# Changing a minibinder against calcyphosine-like a

A methionine on a helix of the target, calcyphosine-like a from Deuterostomia, lies beneath a cluster of nonpolar side chains from a 63-residue minibinder. Tyrosines and valines extend this surface, and a stretch rich in histidine and lysine forms another part of the site. The structures here are computed rather than measured, so every effect on binding is a prediction too.

Target sequence: MAADALQDLRQQCLSRGAAGIKGLGRMFRSMDDDGSKSLDFQEFVRGLQDYGVSVGRDQAQQIFAMMDKDGSGSINFDEFLEKLRPPMSSARMQVIRQAFQKFDKSGDGVVTVEDLQGVYNSKHHPKYKSGEWTETQVFHSFLDSFDSPHDKDGKVTLEEFVNYYSGVSASVDSDEYFISMMKSAWKL

Starting binder sequence: SRMSEEELEEFLRRIREAADNGDWKLMLRYANRLSPENYRRFIQLMVKEDPEFFMHYLEIIQQ

Co-folded model of the target and the binder:
């Protein structure tokens, strides 16, 4: 019922690419003029429609009711997006943490542009190869991929890093290929 | 319609060429025209054959 509707919505978002769930999050944030992170049912449906996902009225109502546990008539869309992300195998989670640990040289739980130096390879990035971007611009763009509404200063927490790669993980069918990709990209 | 394995390999070559030439708008145009099924298959092929390029591809499509 609600779990089936949620799974259908998840797959529609992911069919748009690895950042499909993050893209829905950007849609909801654009609707959140007062910074409350709250949506009523009409806003929830509107955001889904504007993003271009197809969810029946009964399905949308089931999902909303599942998230509106206190019956207030509104939901927190960050909590909704967290629920929308697919669960990951422990093997994939381990390699994600391993990669984050390599970036977080100081061990303070935050990755910055300085941490990317010597770890992230900008050489093959299309915009670096074209000359459109410097290496530093590539680094900033990379960190921006992980941004959340409450950390917009180019700092990435483990939570944000995991959330991003949960979306990537859903696009990659095999644990073997996901782990190989992460190890190759970050020289783990 | 479902693309053949050969068609997907050729598509990946075109995406790489567009990226190598710095033509990321063309790269995005190509990718955006795939059906959902072919897009998922393309992603698996890219991850399998060129995981570093896949990481950069992801960074581009998120802008």
């Amino acid at each position: 019922m609600a779990a089936d509707a949620l799974q259908d919505l998840r797959q529609q978002c992911l069919s748009r690419g690895a950042a499909g769930i993050k893209g829905l999050g950007r849609m909801f944030r654009s609707m959140d003029d007062d910074g409350s992170k709250s949506l009523d049912f009409q806003e929830f449906v509107r955001g889904l429609q504007d993003y271009g996902v197809s969810v029946g009225r009964d399905q949308a109502q089931q999902i909303f009711a599942m998230m509106d546990k206190d019956g207030s008539g509104s939901i927190n869309f960050d909590e909704f997006l967290e629920k929308l992300r697919p669960p990951m195998s422990s093997a994939r989670m381990q390699v994600i943490r391993q990669a984050f640990q390599k970036f977080d040289k100081s061990g303070d739980g935050v990755v910055t542009v300085e941490d990317l130096q010597g770890v992230y390879n900008s050489k093959h990035h299309p915009k670096y190869k074209s000359g459109e971007w410097t290496e530093t611009q590539v680094f900033h763009s990379f960190l921006d991929s992980f941004d959340s509404p409450h950390d917009k200063d180019g700092k990435v927490t483990l939570e944000e890093f995991v959330n991003y790669y949960s979306g990537v993980s859903a696009s990659v069918d095999s644990d073997e290929y996901f782990i190989s990709m992460m190890k190759s990209a970050w020289k783990l | 319609s479902r693309m053949s394995e050969e068609e997907l390999e050729e598509f990946l070559r075109r995406i790489r060429e567009a990226a190598d030439n710095g033509d990321w708008k063309l790269m995005l145009r190509y990718a955006n025209r795939l059906s959902p099924e072919n897009y998922r298959r393309f992603i698996q092929l890219m991850v399998k054959e060129d995981p570093e390029f896949f990481m950069h591809y992801l960074e581009i499509i998120q802008q």

That methionine is target M181, and the binder reaches it from its third and fourth helices. Each step changes the parent, meaning the best design so far, and is judged against it.

## Step 1: V47T

What happens when V47, in the binder's third helix, becomes threonine?

Predicted affinity falls. The valine rests against target V172, Y177 and M181, whereas the variant cannot be placed reliably on the target. Threonine has nearly the same shape but trades a methyl for a hydroxyl, which is probably costly to bury in this nonpolar patch. The starting design remains the parent.

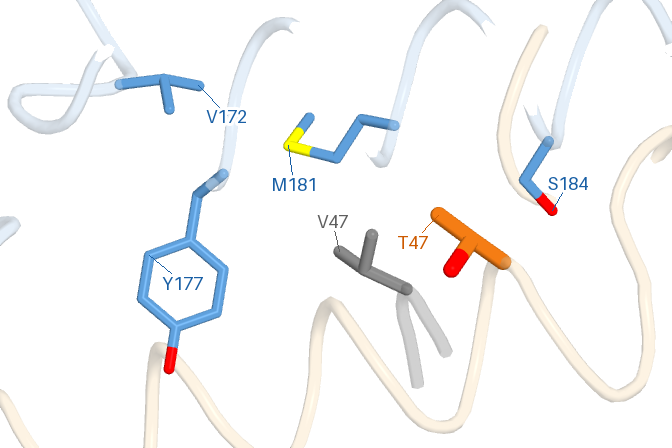
V47T is shown with the old side chain in gray, the new one in orange, and target V172, Y177, M181 and S184 in blue. Dashes in these pictures mark polar contacts in a single prediction; only those that persist from model to model count as bonds in the text.

## Step 2: R40M+E52L

How does the binder fare with methionine at position 40 in its third helix and leucine at 52 in its fourth?

It ranks worse, and the pair is dropped. In the parent, R40 forms a salt bridge with target D173 and a hydrogen bond to the backbone of target A170, while E52 only grazes target N121 and H124. With both charges removed, the model finds no dependable arrangement, and neither change can be blamed alone.

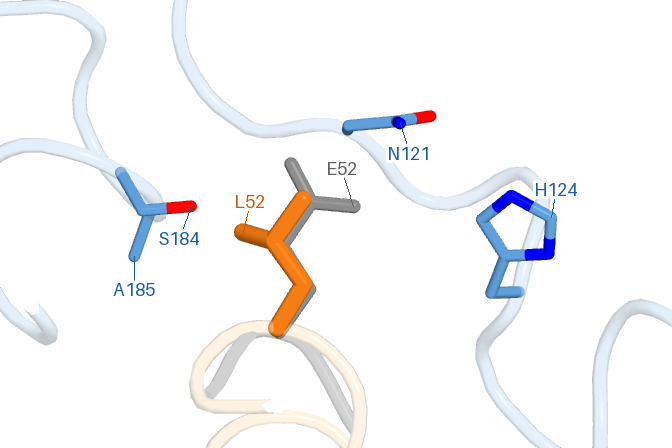
E52L is overlaid on the parent's pose beside target N121, H124, S184 and A185.

## Step 3: R40N+E59D

What if binder R40 and E59 both become shorter polar residues, asparagine and aspartate?

The pair is predicted to be tolerated, ranking about level with the parent, which is kept. N40 gives up arginine's bonds and just brushes target D173. In the fourth helix, E59 hydrogen-bonds to target Y120 and H125, whereas D59 bonds to H125 and S141. Binder Q62 also loses target Y164, and binder W24 gains target P126. These shifts may offset one another, and the salt bridge from R40 appears dispensable in this combination.

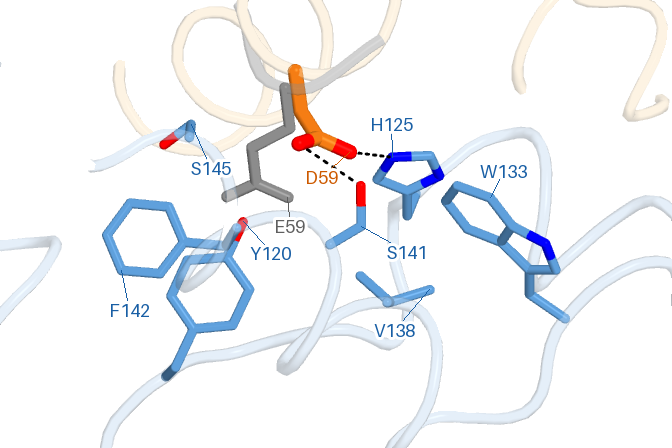
E59D is shown with nearby target residues including Y120, H125, S141 and F142.

## Step 4: F53H

Does it matter if F53, in the binder's fourth helix, becomes histidine?

Predicted affinity rises sharply. The phenylalanine has no consistent partner on the target, but the histidine settles against target H124. A smaller, polar ring plausibly suits this histidine-bearing edge better.

The effect may also be indirect. Binder M27 gains target P126 as binder A19 loses it, binder M55 trades target A185 for Y164, and binder F54 leaves target V168. F53H is carried forward.

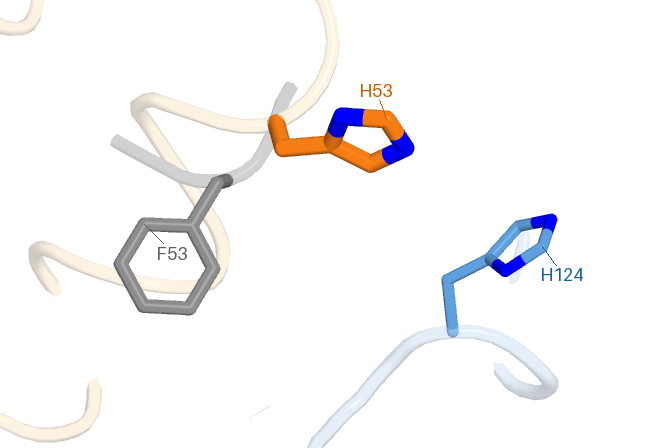
F53H is shown next to target H124.

## Step 5: Q62H

What does a histidine do at position 62, in the binder's terminal loop?

Predicted binding is weaker. In the current parent, Q62 touches target G17. H62 finds no lasting partner, and binder R40 loses its hydrogen bond to the backbone of target A170. The ring may adapt less easily than a flexible glutamine, which stays in the parent.

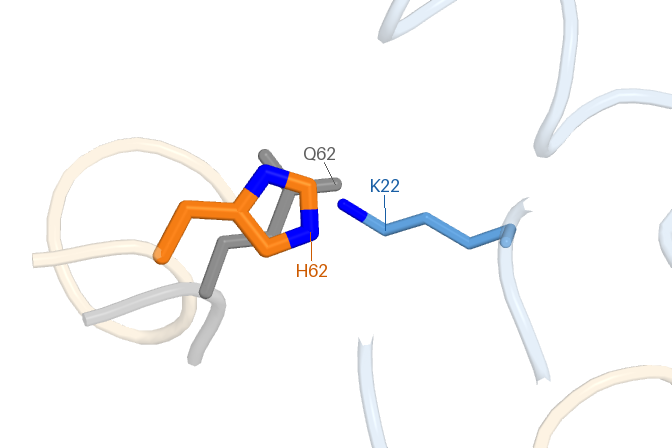
Q62H is shown near target K22, with the old binder overlaid on the new pose.

## Step 6: H56Q

How does glutamine compare with histidine at position 56 of the binder's fourth helix?

Glutamine comes out ahead in the prediction. Both residues lie against target Y120, H124 and H125, and the histidine's hydrogen bond to the backbone of target N121 is lost. Binder M55 gains target Y120 and A185 while leaving Y164, and binder P51 leaves target S184. A flexible amide may let the helix seat more comfortably, though the contacts offer no clear explanation. H56Q joins F53H in the parent.

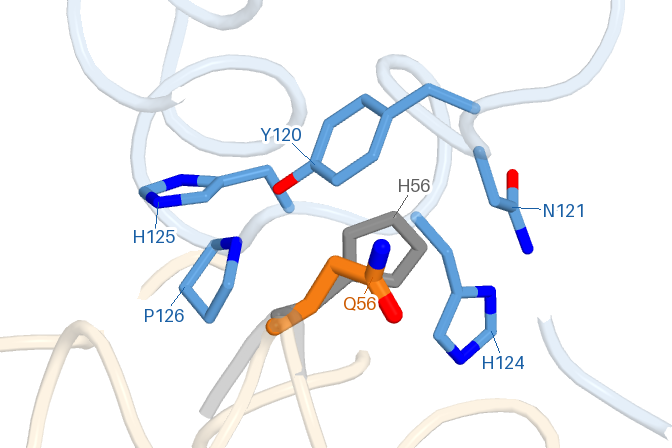
H56Q is shown among target Y120, N121, H124, H125 and P126.

## Step 7: G22K

What follows when G22, in the loop between the binder's first two helices, becomes lysine?

The change is predicted to be severely damaging. The glycine sits at the fringe of target P126, K129 and S130, and the variant has no trustworthy placement. Lysine could crowd this surface, repel target K129 or strain a turn that needs glycine's flexibility. The parent keeps G22.

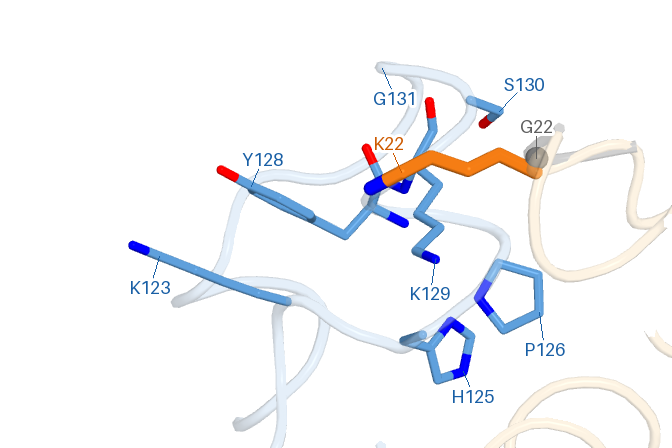
G22K is overlaid on the parent's pose near target residues including P126, K129 and S130.

## Step 8: I60D

What is the effect of aspartate in place of I60, late in the binder's fourth helix?

Predicted affinity falls steeply. The isoleucine covers target H125, P126 and K127, whereas the aspartate makes no persistent contact and the binder adopts a different pose. Although this target stretch includes a lysine, its rings and aliphatic carbons seem to favor nonpolar cover over a short, charged group. I60 is retained.

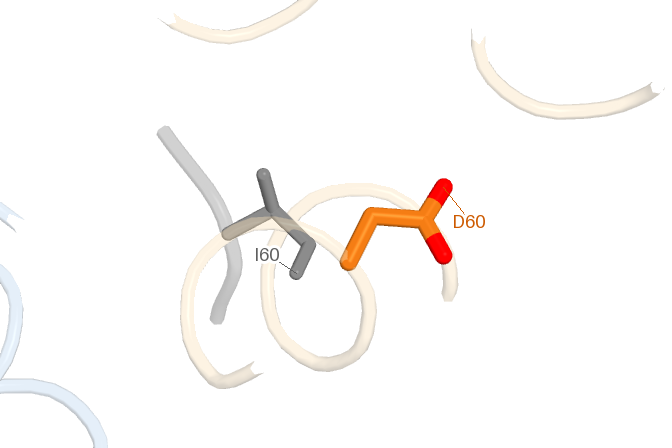
I60D is shown with the old binder overlaid on the new pose and no target residue near enough to draw.

## Step 9: F54Y

What does adding a hydroxyl to F54, in the binder's fourth helix, do?

The tyrosine variant ranks far worse and is set aside. F54 contacts target V172 and M181, while Y54 contacts V168 and M181. Binder Q63 loses its hydrogen bond to target K127, although binder E52 gains a salt bridge with target K187 and binder P51 reaches target S184. The cost of putting a hydroxyl in a nonpolar patch may outweigh those additions.

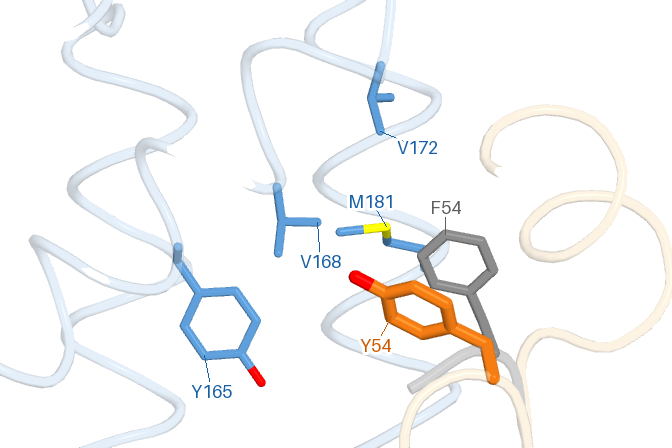
F54Y is shown with target Y165, V168, V172 and M181.

## Step 10: G22T

How does threonine, compact and uncharged, fare at binder position 22?

It comes out far behind in the prediction, so glycine stays. The light touch on target P126, K129 and S130 gives way to an uncertain placement of the whole binder. Charge repulsion cannot explain both this result and lysine's, which points toward crowding or backbone geometry.

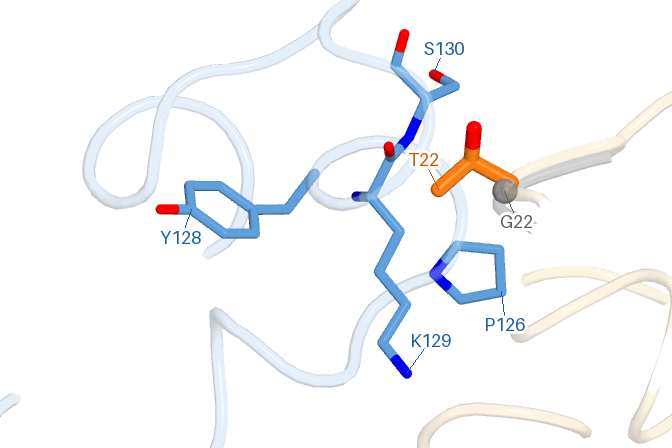
G22T is overlaid on the parent's pose beside target P126, Y128, K129 and S130.

## Step 11: K48T

What happens when K48, in the binder's third helix, is shortened to threonine?

Predicted binding weakens, and K48 is kept. Either residue touches target Y177, but in the variant binder R40 loses its bond to the backbone of target A170. Binder M55 also trades target Y120 and A185 for Y164, and binder P51 gains target S184. Threonine branches close to the backbone and suits helices less well, so it may subtly shift how the binder sits.

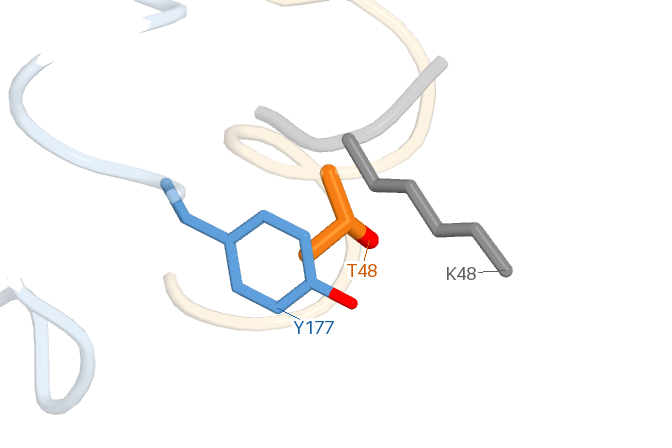
K48T is shown against target Y177.

## Step 12: G22Y

What about an aromatic residue, tyrosine, at binder position 22?

Predicted binding is much weaker, leaving the parent unchanged. Where glycine skims target P126, K129 and S130, tyrosine yields no convincing complex. Charged, small polar and aromatic side chains all fare alike, suggesting that this loop needs glycine's small size or its unusual backbone angles.

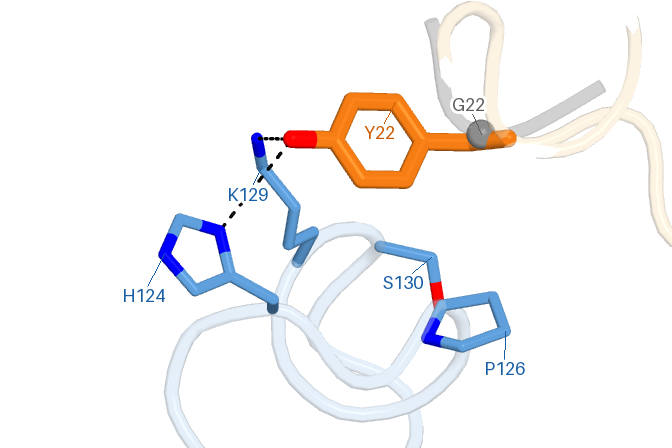
G22Y is shown with target H124, P126, K129 and S130.

## Step 13: F54L

How does leucine, nonpolar but without a ring, compare with binder F54?

Leucine ranks far worse and is not adopted. It keeps target M181 but loses V172. On the neighboring helix, binder R40 and Q44 lose their hydrogen bonds to the target backbone at A170, S171 and D173, though R40 now touches S171 and Q44 bonds to the D173 side chain. The phenyl ring may help hold both helices in register with the target.

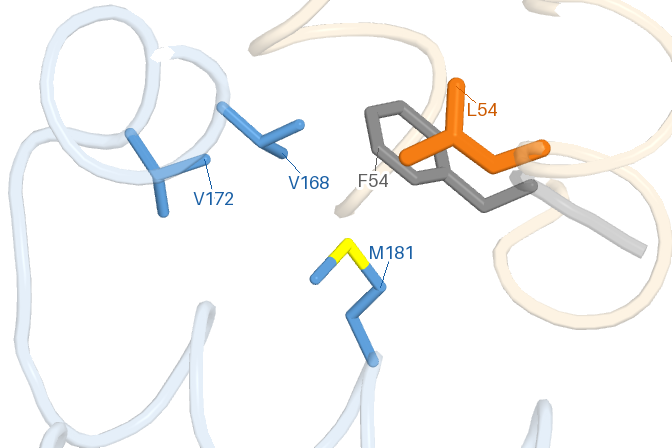
F54L is shown with target V168, V172 and M181.

## Step 14: F54V

What happens with the still smaller valine at binder position 54?

Predicted affinity falls, so F54 stays. Valine also retains target M181 and loses V172. Binder P51 moves from target M181 to S184, binder M55 loses target Y120 and A185, and binder Q44 gains target V172. The setback is milder than with leucine, perhaps because the bonds to the target backbone survive, so size alone does not explain this position.

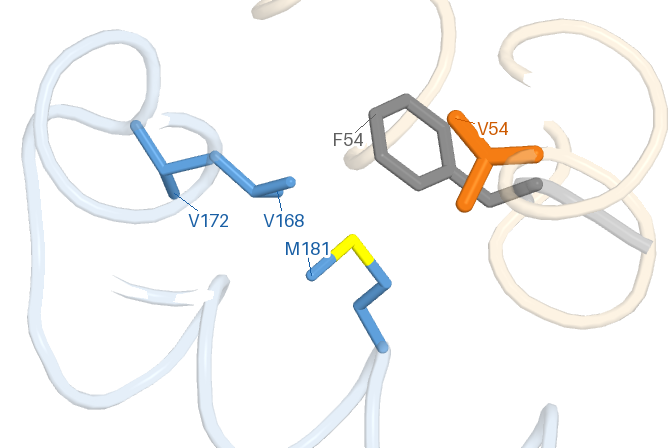
F54V is shown beside target V168, V172 and M181.

## Step 15: H53G+M55G

What results from placing glycine at both 53 and 55 in the binder's fourth helix?

The pair is predicted to be highly damaging and is discarded. In the parent, H53 touches and hydrogen-bonds to target H124, while M55 nestles among target Y120, Y165, M181, A185 and W186. The variant cannot be positioned with confidence. Lost packing and a floppier helix are both likely causes, and the share of each change is unknown.

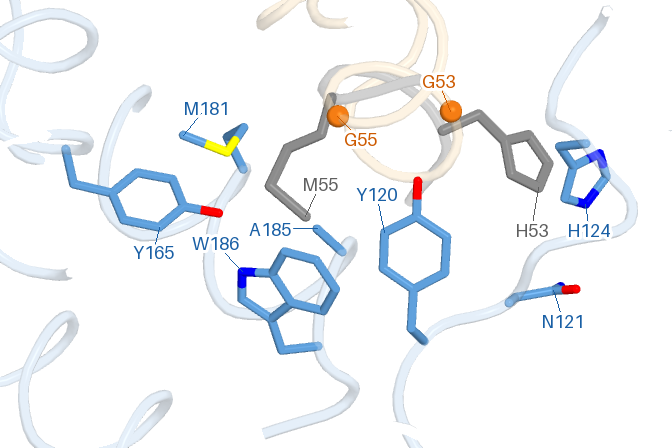
H53G+M55G is shown with target residues including Y120, H124, Y165, M181 and W186.

## Step 16: M55Q+Q63L

How does the binder respond to glutamine at position 55 together with leucine at its last position, 63?

The pair is predicted to be advantageous, and both changes are kept. Q55 gives up methionine's contacts with target Y120, M181 and A185, keeps W186, reaches F142 and hydrogen-bonds to Y165. L63 loses glutamine's hydrogen bond to target K127 and has no regular partner.

Elsewhere, binder Q56 gains a hydrogen bond to target Y120, binder P51 and E52 reach target S184 and H124 respectively, and binder H53 loses its hydrogen bond to H124. An amide with a tyrosine partner may suit this aromatic pocket, but neither change is tested alone.

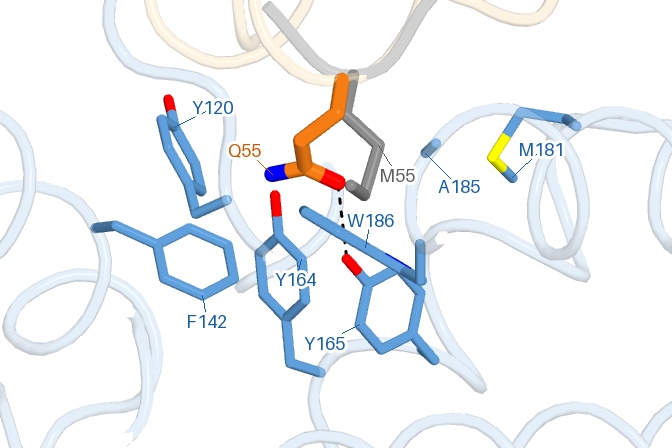
M55Q is shown among target residues including Y120, F142, Y165 and W186.

## The resulting design: F53H+M55Q+H56Q+Q63L

The design from step 16 is the best overall. It ranks far better than the start, and its interface is modeled with confidence.

Final binder sequence: SRMSEEELEEFLRRIREAADNGDWKLMLRYANRLSPENYRRFIQLMVKEDPEHFQQYLEIIQL

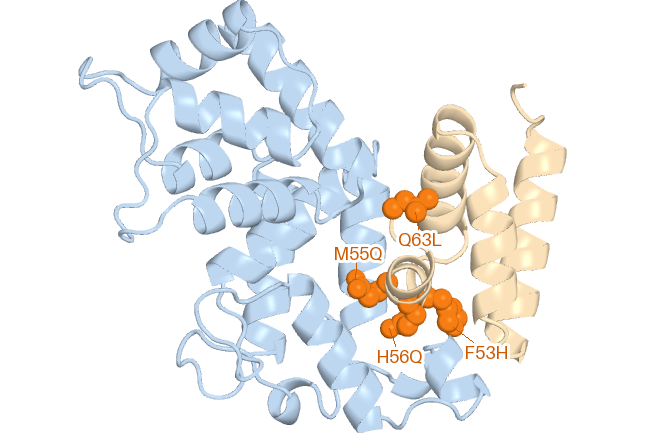
The whole final complex shows the target in pale blue and the binder in pale orange, with the side chains of F53H+M55Q+H56Q+Q63L as orange spheres.

## What this target wants from a binder

The predictions favor nonpolar side chains in two areas: binder V47 and F54 around target M181, and binder I60 over target H125, P126 and K127. At position 54, phenylalanine outranks tyrosine, leucine and valine.

Between these areas, they favor polar groups that can also pack closely: binder H53 against target H124, and binder Q56 against target Y120, H124 and H125. Binder Q55, bonded to target Y165, is supported only in combination with L63. At the rim, binder K48 ranks above threonine and Q62 above histidine, while R40 and E59 tolerate a joint change to shorter polar residues.

The predictions argue against a hydroxyl at binder position 47 or 54, aspartate at 60, the pair R40M+E52L, and glycines at both 53 and 55. They also favor leaving binder G22 alone: it hardly meets the target, yet every replacement tried there makes predicted binding far weaker.